# Fitting a minibinder to a DUF3081 protein

Let's begin on the surface our binder covers. The target, a DUF3081 domain-containing protein from Pseudoteredinibacter, offers a helical face where leucines sit beside arginines. Nearby are a strand bearing an isoleucine and loops carrying a lysine, a tyrosine, a phenylalanine and two histidines.

Here is the target: MSSPQDRRRILLAAGLIQAHGHQQDGVYHLDQVQLDKGPDGYQICLHYNGVNLNLGFHHTLNSDAANRRELEAFYDRLDRIIKNYS

And here is our starting minibinder, 78 residues long: HVVPEELYENPFLQVGLLDDVVTERVRIDRRRGEVTFYLRRRSTGRRFVLIFIYDPREEAFYNPNPDGRPYEAPLPPQ

Computed backbone of the complex, before any changes:
Amino acid sequence: MSSPQDRRRILLAAGLIQAHGHQQDGVYHLDQVQLDKGPDGYQICLHYNGVNLNLGFHHTLNSDAANRRELEAFYDRLDRIIKNYS
Amino acid sequence: HVVPEELYENPFLQVGLLDDVVTERVRIDRRRGEVTFYLRRRSTGRRFVLIFIYDPREEAFYNPNPDGRPYEAPLPPQ
């Protein structure tokens, strides 16, 4: 179960990746993170180092991280993007 | 119920990620924990509404669309 702070950090990072990243084939790339919003733009699908992190309008946060370390590394990367591009 | 004030930013961040959309009006009903976005699709000029409602169990705003996905609907008549 995600915290409100986790949702906020994902949304902030996604906005920065969209604003500062390089777009190719509908996917935004920034600092080894990819953002894909799906065909109508309502999904927030982030990818980093083989791990997916997904947030939708109705869904709780979902991830295929194998363990806590992978998930923490993902969040650390997002936090660095927020710090560097804010 | 009182919604933590900082969480009201999250619907704005979500709407800000939408492509091809202009926000024309926003209404916030703090008593109900409800944020309503009145939007226009740039490419077609069609207007639609997105509503976010706070769920204290999830501690998050969600869109109550029965399909689980926002969709375009015209604004109601004045």

Every structure and outcome we discuss is a model's prediction rather than a laboratory measurement.

At the outset, the binder's first helix lays Leu13, Gln14 and Leu17 against the target's helical face. Its Phe52 and Tyr62, both on strands, meet target Phe57 and His58, respectively. Binder Glu9, Asp19 and Arg69 form salt bridges with target Arg8, Lys37 and Asp40. A script chooses the replacements, and each candidate is built on and compared with the incumbent, the best design so far.

## 1. P64R

With P64R, predicted target binding is greatly diminished. Binder Pro64, in the fourth strand, only grazes target His58, and the arginine version cannot be placed with confidence. So faint a contact does not explain so large a loss. We keep the starting design.

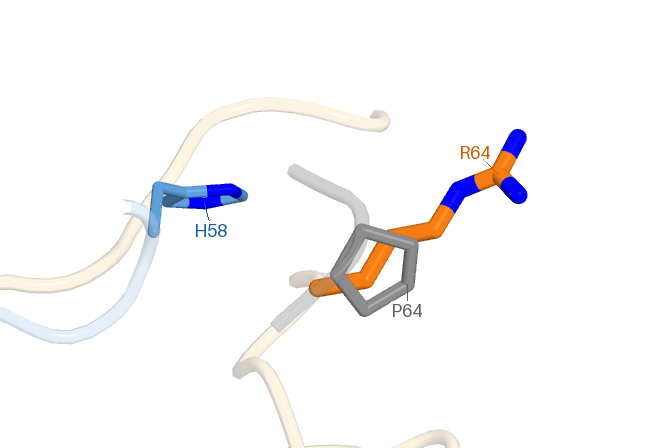
P64R overlaid on the earlier pose, with the old side chain gray, the new one orange and target His58 blue. Throughout, dashed lines are the polar contacts of just the one model drawn; the discussion ignores those that don't recur across predictions.

## 2. E59Y

Modeling suggests that, upon E59Y, the binder loses much of its affinity. Its Glu59, also in the fourth strand, rests against target Pro4; with tyrosine, no reliable arrangement emerges. Perhaps the ring fits poorly, or the negative charge matters near the target's arginines.

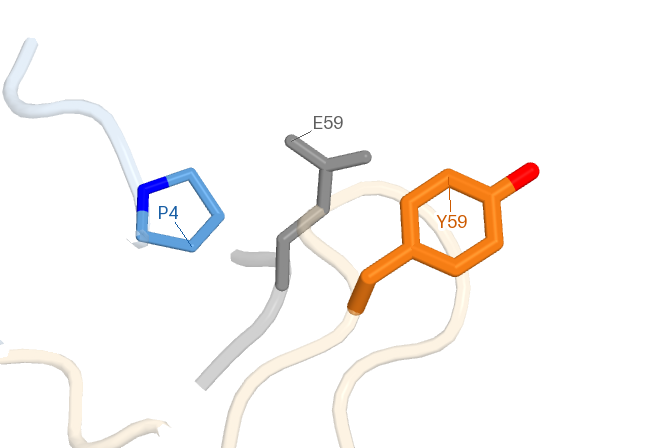
E59Y overlaid on the earlier pose, beside target Pro4.

## 3. G16T+N63H

The binder with G16T+N63H is a weaker predicted hit than the incumbent. Its helical Gly16 brushes target Gln18, while Asn63 lies against target Phe57 and has a backbone hydrogen bond to His58. The candidate's placement is uncertain. Both replacements add bulk, so either could crowd the interface.

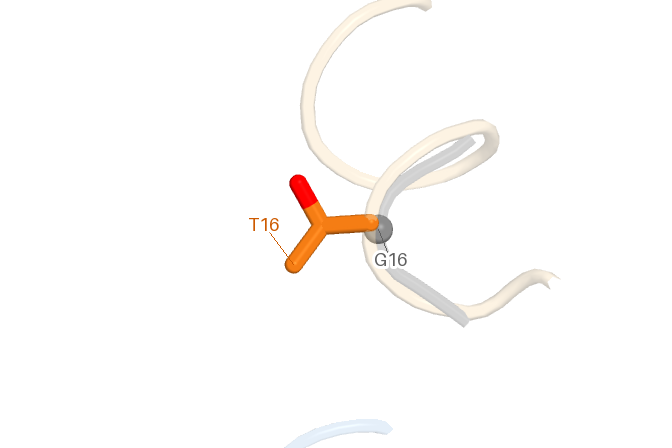
G16T overlaid on the earlier pose, with no target residue near enough to draw.

## 4. F52Y

A note on F52Y: it weakens predicted affinity. Either ring, projecting from the binder's third strand, meets target Phe57. The difference is a hydroxyl, which may be costly to bury against a nonpolar partner. The starting design remains the incumbent.

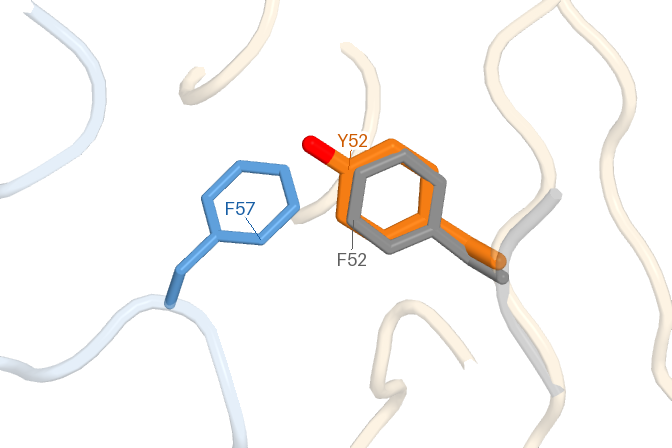
F52Y beside target Phe57.

## 5. Q14M+V49A

In mutant Q14M+V49A, computed target binding is enhanced. On the binder's helix, Gln14 contacts target Leu11; methionine keeps that contact and adds Phe57. A flexible, nonpolar chain plausibly suits the space between these hydrophobic residues. Binder position 49, in the third strand, has no lasting target contact before or after, though it may still contribute. We carry both replacements forward.

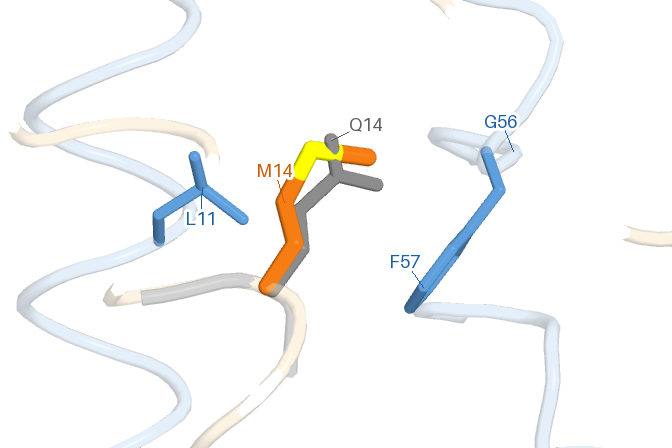
Q14M with target Leu11, Gly56 and Phe57.

## 6. L17Q+P70A

Upon L17Q+P70A, the model suggests a steep loss of affinity. Binder Leu17 nestles against target Ala14, Gln18 and Ile44, with a backbone hydrogen bond to Lys37. Pro70, in a binder loop, leans on target Tyr42 and Phe57. The candidate has no dependable pose, perhaps because it gives up hydrophobic surface in both places.

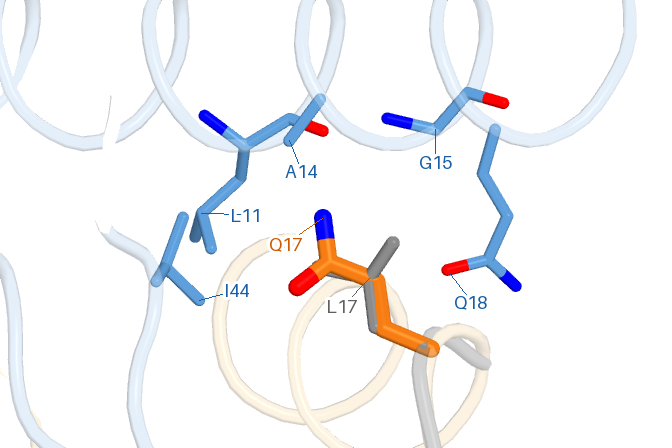
L17Q overlaid on the earlier pose, near target Ala14, Gln18 and Ile44.

## 7. N63A

N63A gives a stronger predicted hit than the incumbent. The binder's fourth strand keeps its backbone-to-backbone hydrogen bond with target Phe57 and loses the bond to His58. The surviving bond needs no polar side chain, and a small methyl group may sit more comfortably by the phenylalanine. This becomes the incumbent.

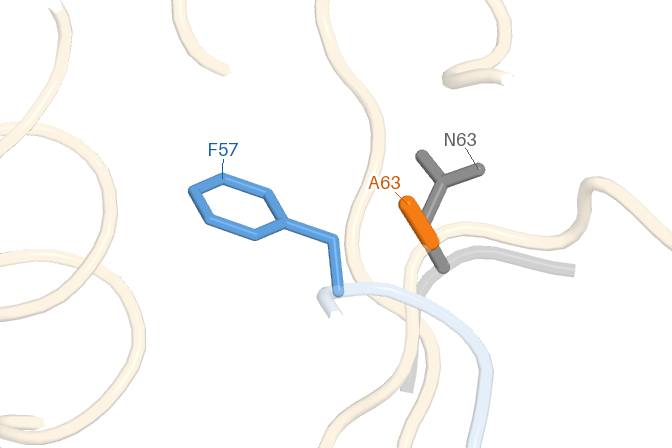
N63A beside target Phe57.

## 8. R69L

As for R69L, it sharply weakens modeled affinity. By now the binder's loop residue Arg69 only skims target Asp40 and His58, and leucine finds no consistent partner. Elsewhere, binder Leu7, Asn10 and Glu58 gain contacts with target Pro4, Arg8 and His59, respectively, so added contacts need not mean improvement. Losing a positive charge near Asp40 may be the cost.

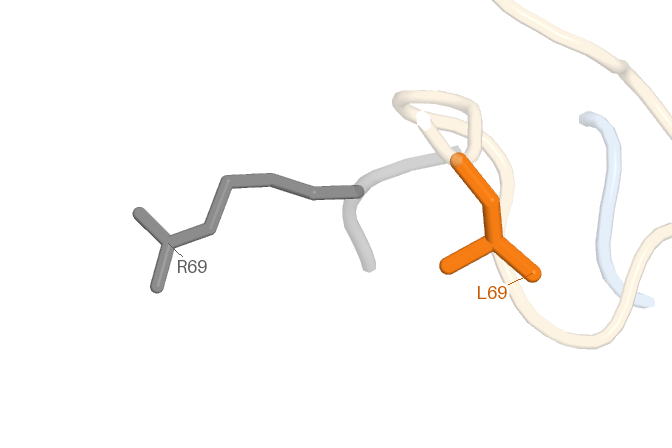
R69L with the old binder overlaid on the new pose and no target residue in drawing range.

## 9. L17V+E59T

With L17V+E59T, predicted binding falls far below the incumbent's, and the model cannot settle on a placement. Valine is shorter than leucine and may not span target Ala14, Gln18 and Ile44. Threonine shortens and neutralizes the side chain that meets target Pro4. Either could be responsible.

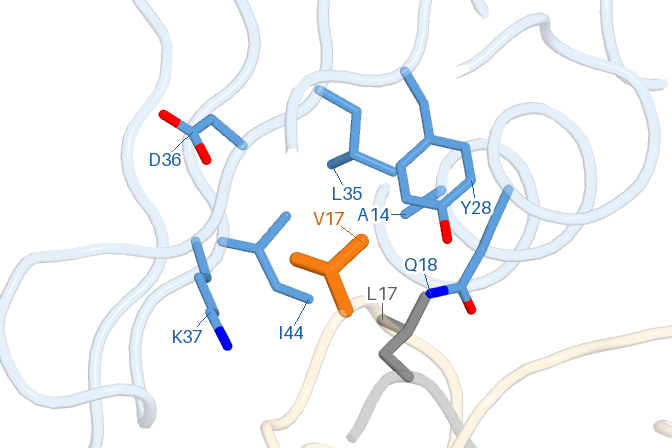
L17V among target residues including Ala14, Gln18, Lys37 and Ile44.

## 10. L13F+L17F

Modeling suggests that L13F+L17F costs the binder a great deal of affinity. Its Leu13 covers target Leu11 and Leu12, one helical turn from where its Leu17 meets target Ala14 and Ile44. No trustworthy pose remains. Phenylalanine is hydrophobic too, so size or shape is the likelier problem.

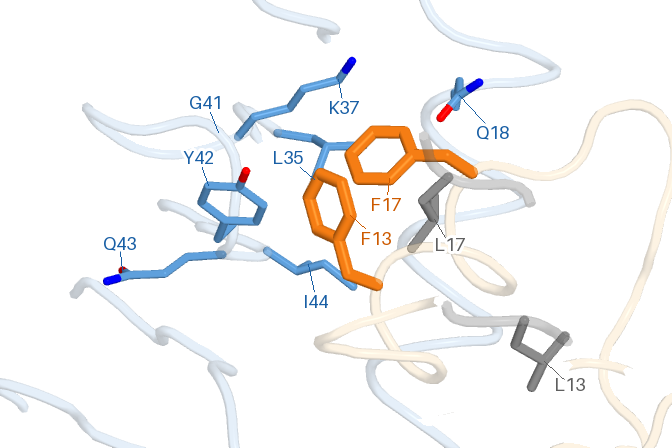
L13F+L17F with target residues including Gln18, Lys37, Tyr42 and Ile44.

## 11. L17F+E59Q

The binder with L17F+E59Q is a far weaker predicted hit, with an uncertain position on the target. The ring may again crowd the site around target Ala14 and Ile44. But glutamine also removes the charge beside target Pro4, so we cannot blame phenylalanine alone.

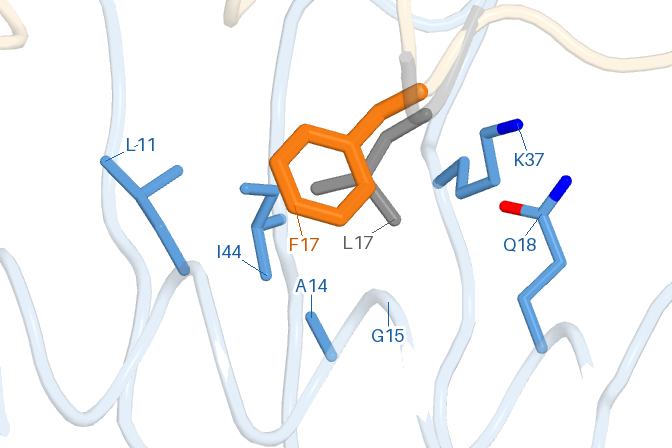
L17F near target Leu11, Ala14, Gln18 and Ile44.

## 12. L17M+Y62V

Take L17M+Y62V: it weakens computed affinity. Binder Met17 preserves leucine's contacts and adds packing against target Leu35 and Lys37. In the fourth strand, however, binder Tyr62 spans target His58 and His59, whereas valine reaches only His58. Losing the ring may outweigh anything methionine adds, though neither is tested alone.

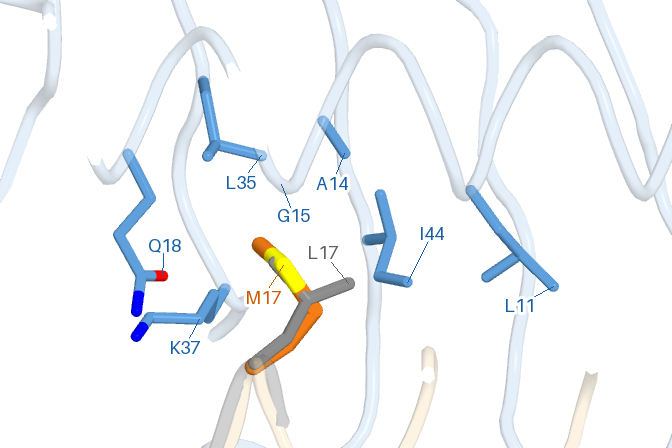
L17M near target Ala14, Gln18, Leu35, Lys37 and Ile44.

## 13. R41Q+Y62N

In mutant R41Q+Y62N, expected binding is diminished. Binder Arg41, in the second strand, has a glancing contact with target Tyr42 that glutamine does not sustain. Binder Asn62, like valine, keeps target His58 and loses His59. That repetition hints that tyrosine's reach matters, although both candidates carry a second replacement.

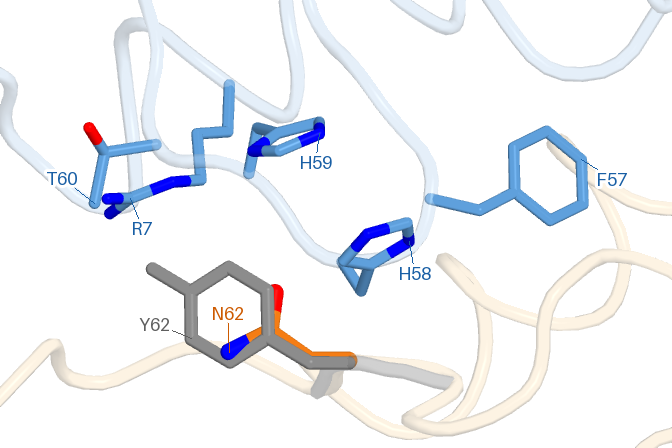
Y62N with target Arg7, Phe57, His58, His59 and Thr60.

## 14. V15W+P70L

Upon V15W+P70L, the binder is predicted to lose affinity heavily. Its helical Val15 just reaches target Phe57, and its Pro70 sits on target Tyr42. The candidate finds no convincing placement. Tryptophan could be too bulky, or the loop could need proline's rigidity.

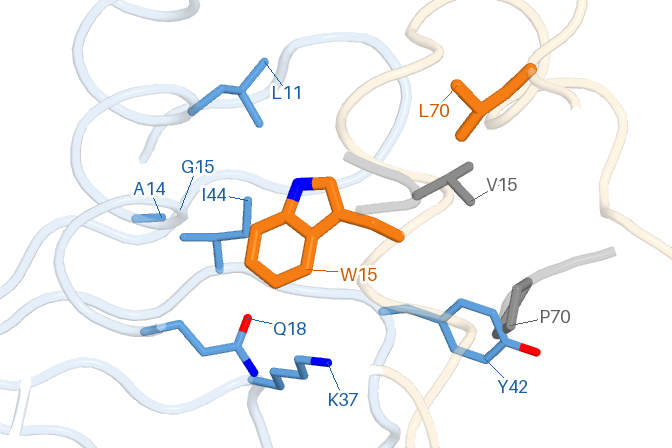
V15W+P70L with target residues including Leu11, Gln18, Tyr42 and Ile44.

## 15. E59F+P70Y

E59F+P70Y makes a much weaker modeled hit than the incumbent. Aromatic rings replace the binder residues touching target Pro4 and Tyr42, and the pose becomes unreliable. This echoes tyrosine at binder position 59, although losing the proline could contribute too.

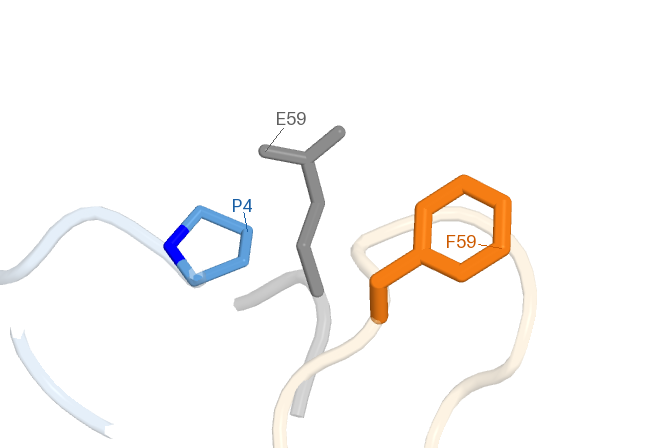
E59F overlaid on the earlier pose, beside target Pro4.

## 16. M14T+L18F

A note on M14T+L18F: it greatly weakens predicted affinity. Binder Met14 bridges target Leu11 and Phe57, while Leu18, just past the binder's helix, meets target Tyr42 and Phe57. Without a secure pose, we can only infer that threonine is too short, phenylalanine too large, or both.

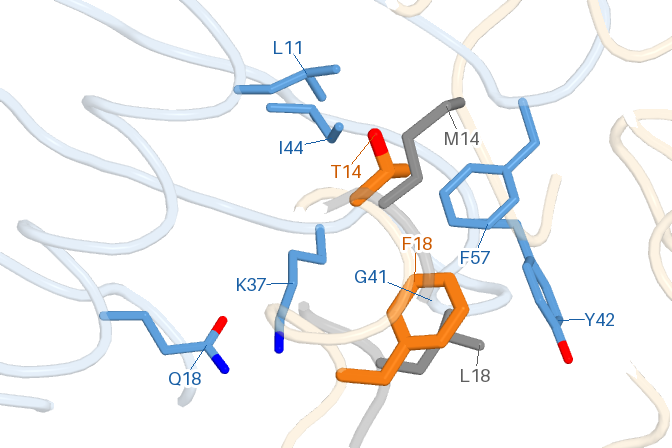
M14T+L18F overlaid on the earlier pose, near target Leu11, Tyr42 and Phe57.

## 17. N65T

With N65T, computed binding is severely diminished. The binder's loop residue Asn65 lightly touches target His58; threonine holds no regular contact, and the binder shifts on the target. The contacts explain little here, though a branched side chain might reshape the loop. The incumbent still carries Q14M+V49A+N63A.

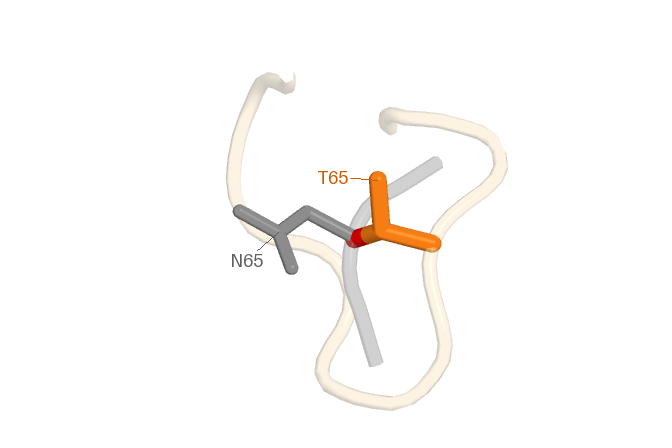
N65T with the old binder overlaid on the new pose and no target residue close enough to show.

## 18. N10A+P64H

Modeling suggests that, upon N10A+P64H, the binder gains affinity. Its helical Asn10 presses on target Leu11, which alanine merely brushes, and binder Leu7 picks up target Pro4. Neither proline nor histidine at binder position 64 keeps a target contact. The smaller alanine may let the helix settle, but we cannot divide the credit. Both replacements go forward.

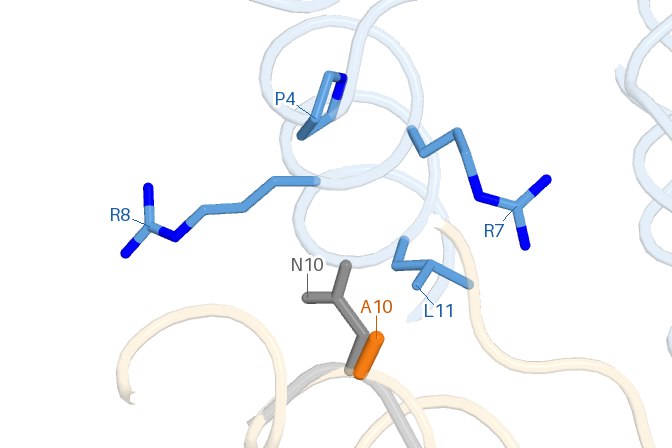
N10A with target Pro4, Arg7, Arg8 and Leu11.

## 19. M14F+P74V

The binder with M14F+P74V is a far weaker predicted hit than the incumbent. Its Phe14 keeps target Leu11 and Phe57 and adds Ile44, but the pose moves: binder Leu7 loses target Pro4, and binder Phe52 loses target Phe57. Binder loop position 74 has no persistent contact either way. The rigid ring may displace its neighbors, though an indirect effect of valine remains possible.

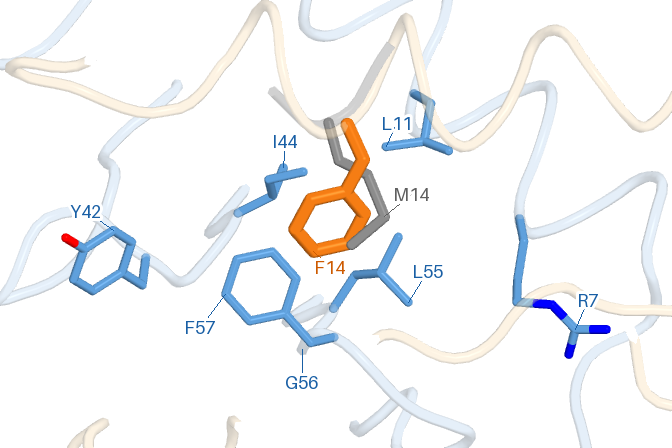
M14F among target residues including Leu11, Tyr42, Ile44 and Phe57.

## What this target wants from a binder

Our best design carries N10A+Q14M+V49A+N63A+P64H. It is predicted to bind far better than the start, and its interface is modeled with confidence.

Here is its sequence: HVVPEELYEAPFLMVGLLDDVVTERVRIDRRRGEVTFYLRRRSTGRRFALIFIYDPREEAFYAHNPDGRPYEAPLPPQ

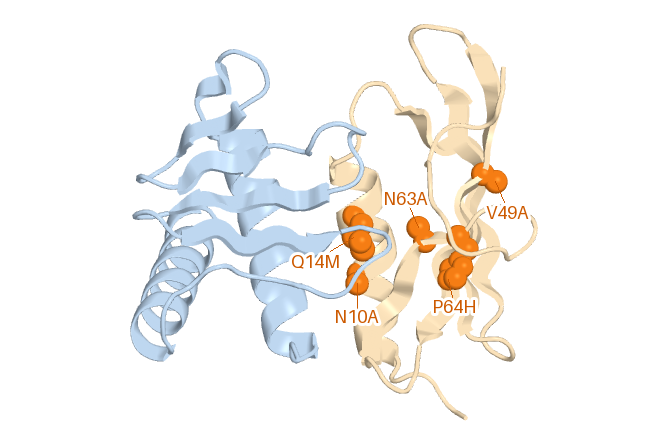
The final complex, with the target pale blue, the binder pale orange and side chains that differ from the start as orange spheres.

The predictions favor a nonpolar, nonaromatic face along the binder's helix and just beyond it. Leu13 covers target Leu11 and Leu12, flexible Met14 bridges target Leu11 and Phe57, Leu17 fits against target Ala14, Gln18 and Ile44, and Leu18 meets target Tyr42 and Phe57.

On the binder's strands, they favor Phe52 and a small Ala63 against target Phe57, with Ala63 supplying a backbone hydrogen bond, and Tyr62 reaching across target His58, His59 and Thr60. The favored design also retains acidic side chains: Glu9 and Asp19 pair with target Arg8 and Lys37, and Glu59 lies on target Pro4.

Single replacements in the binder argue against tyrosine at 52 or 59, arginine at 64, threonine at 65 and leucine at 69, even where the original contact looks faint. Paired replacements are less decisive, but there the predictions favor keeping Leu17, Tyr62 and Pro70, and avoiding new aromatic bulk on the helix's binding face.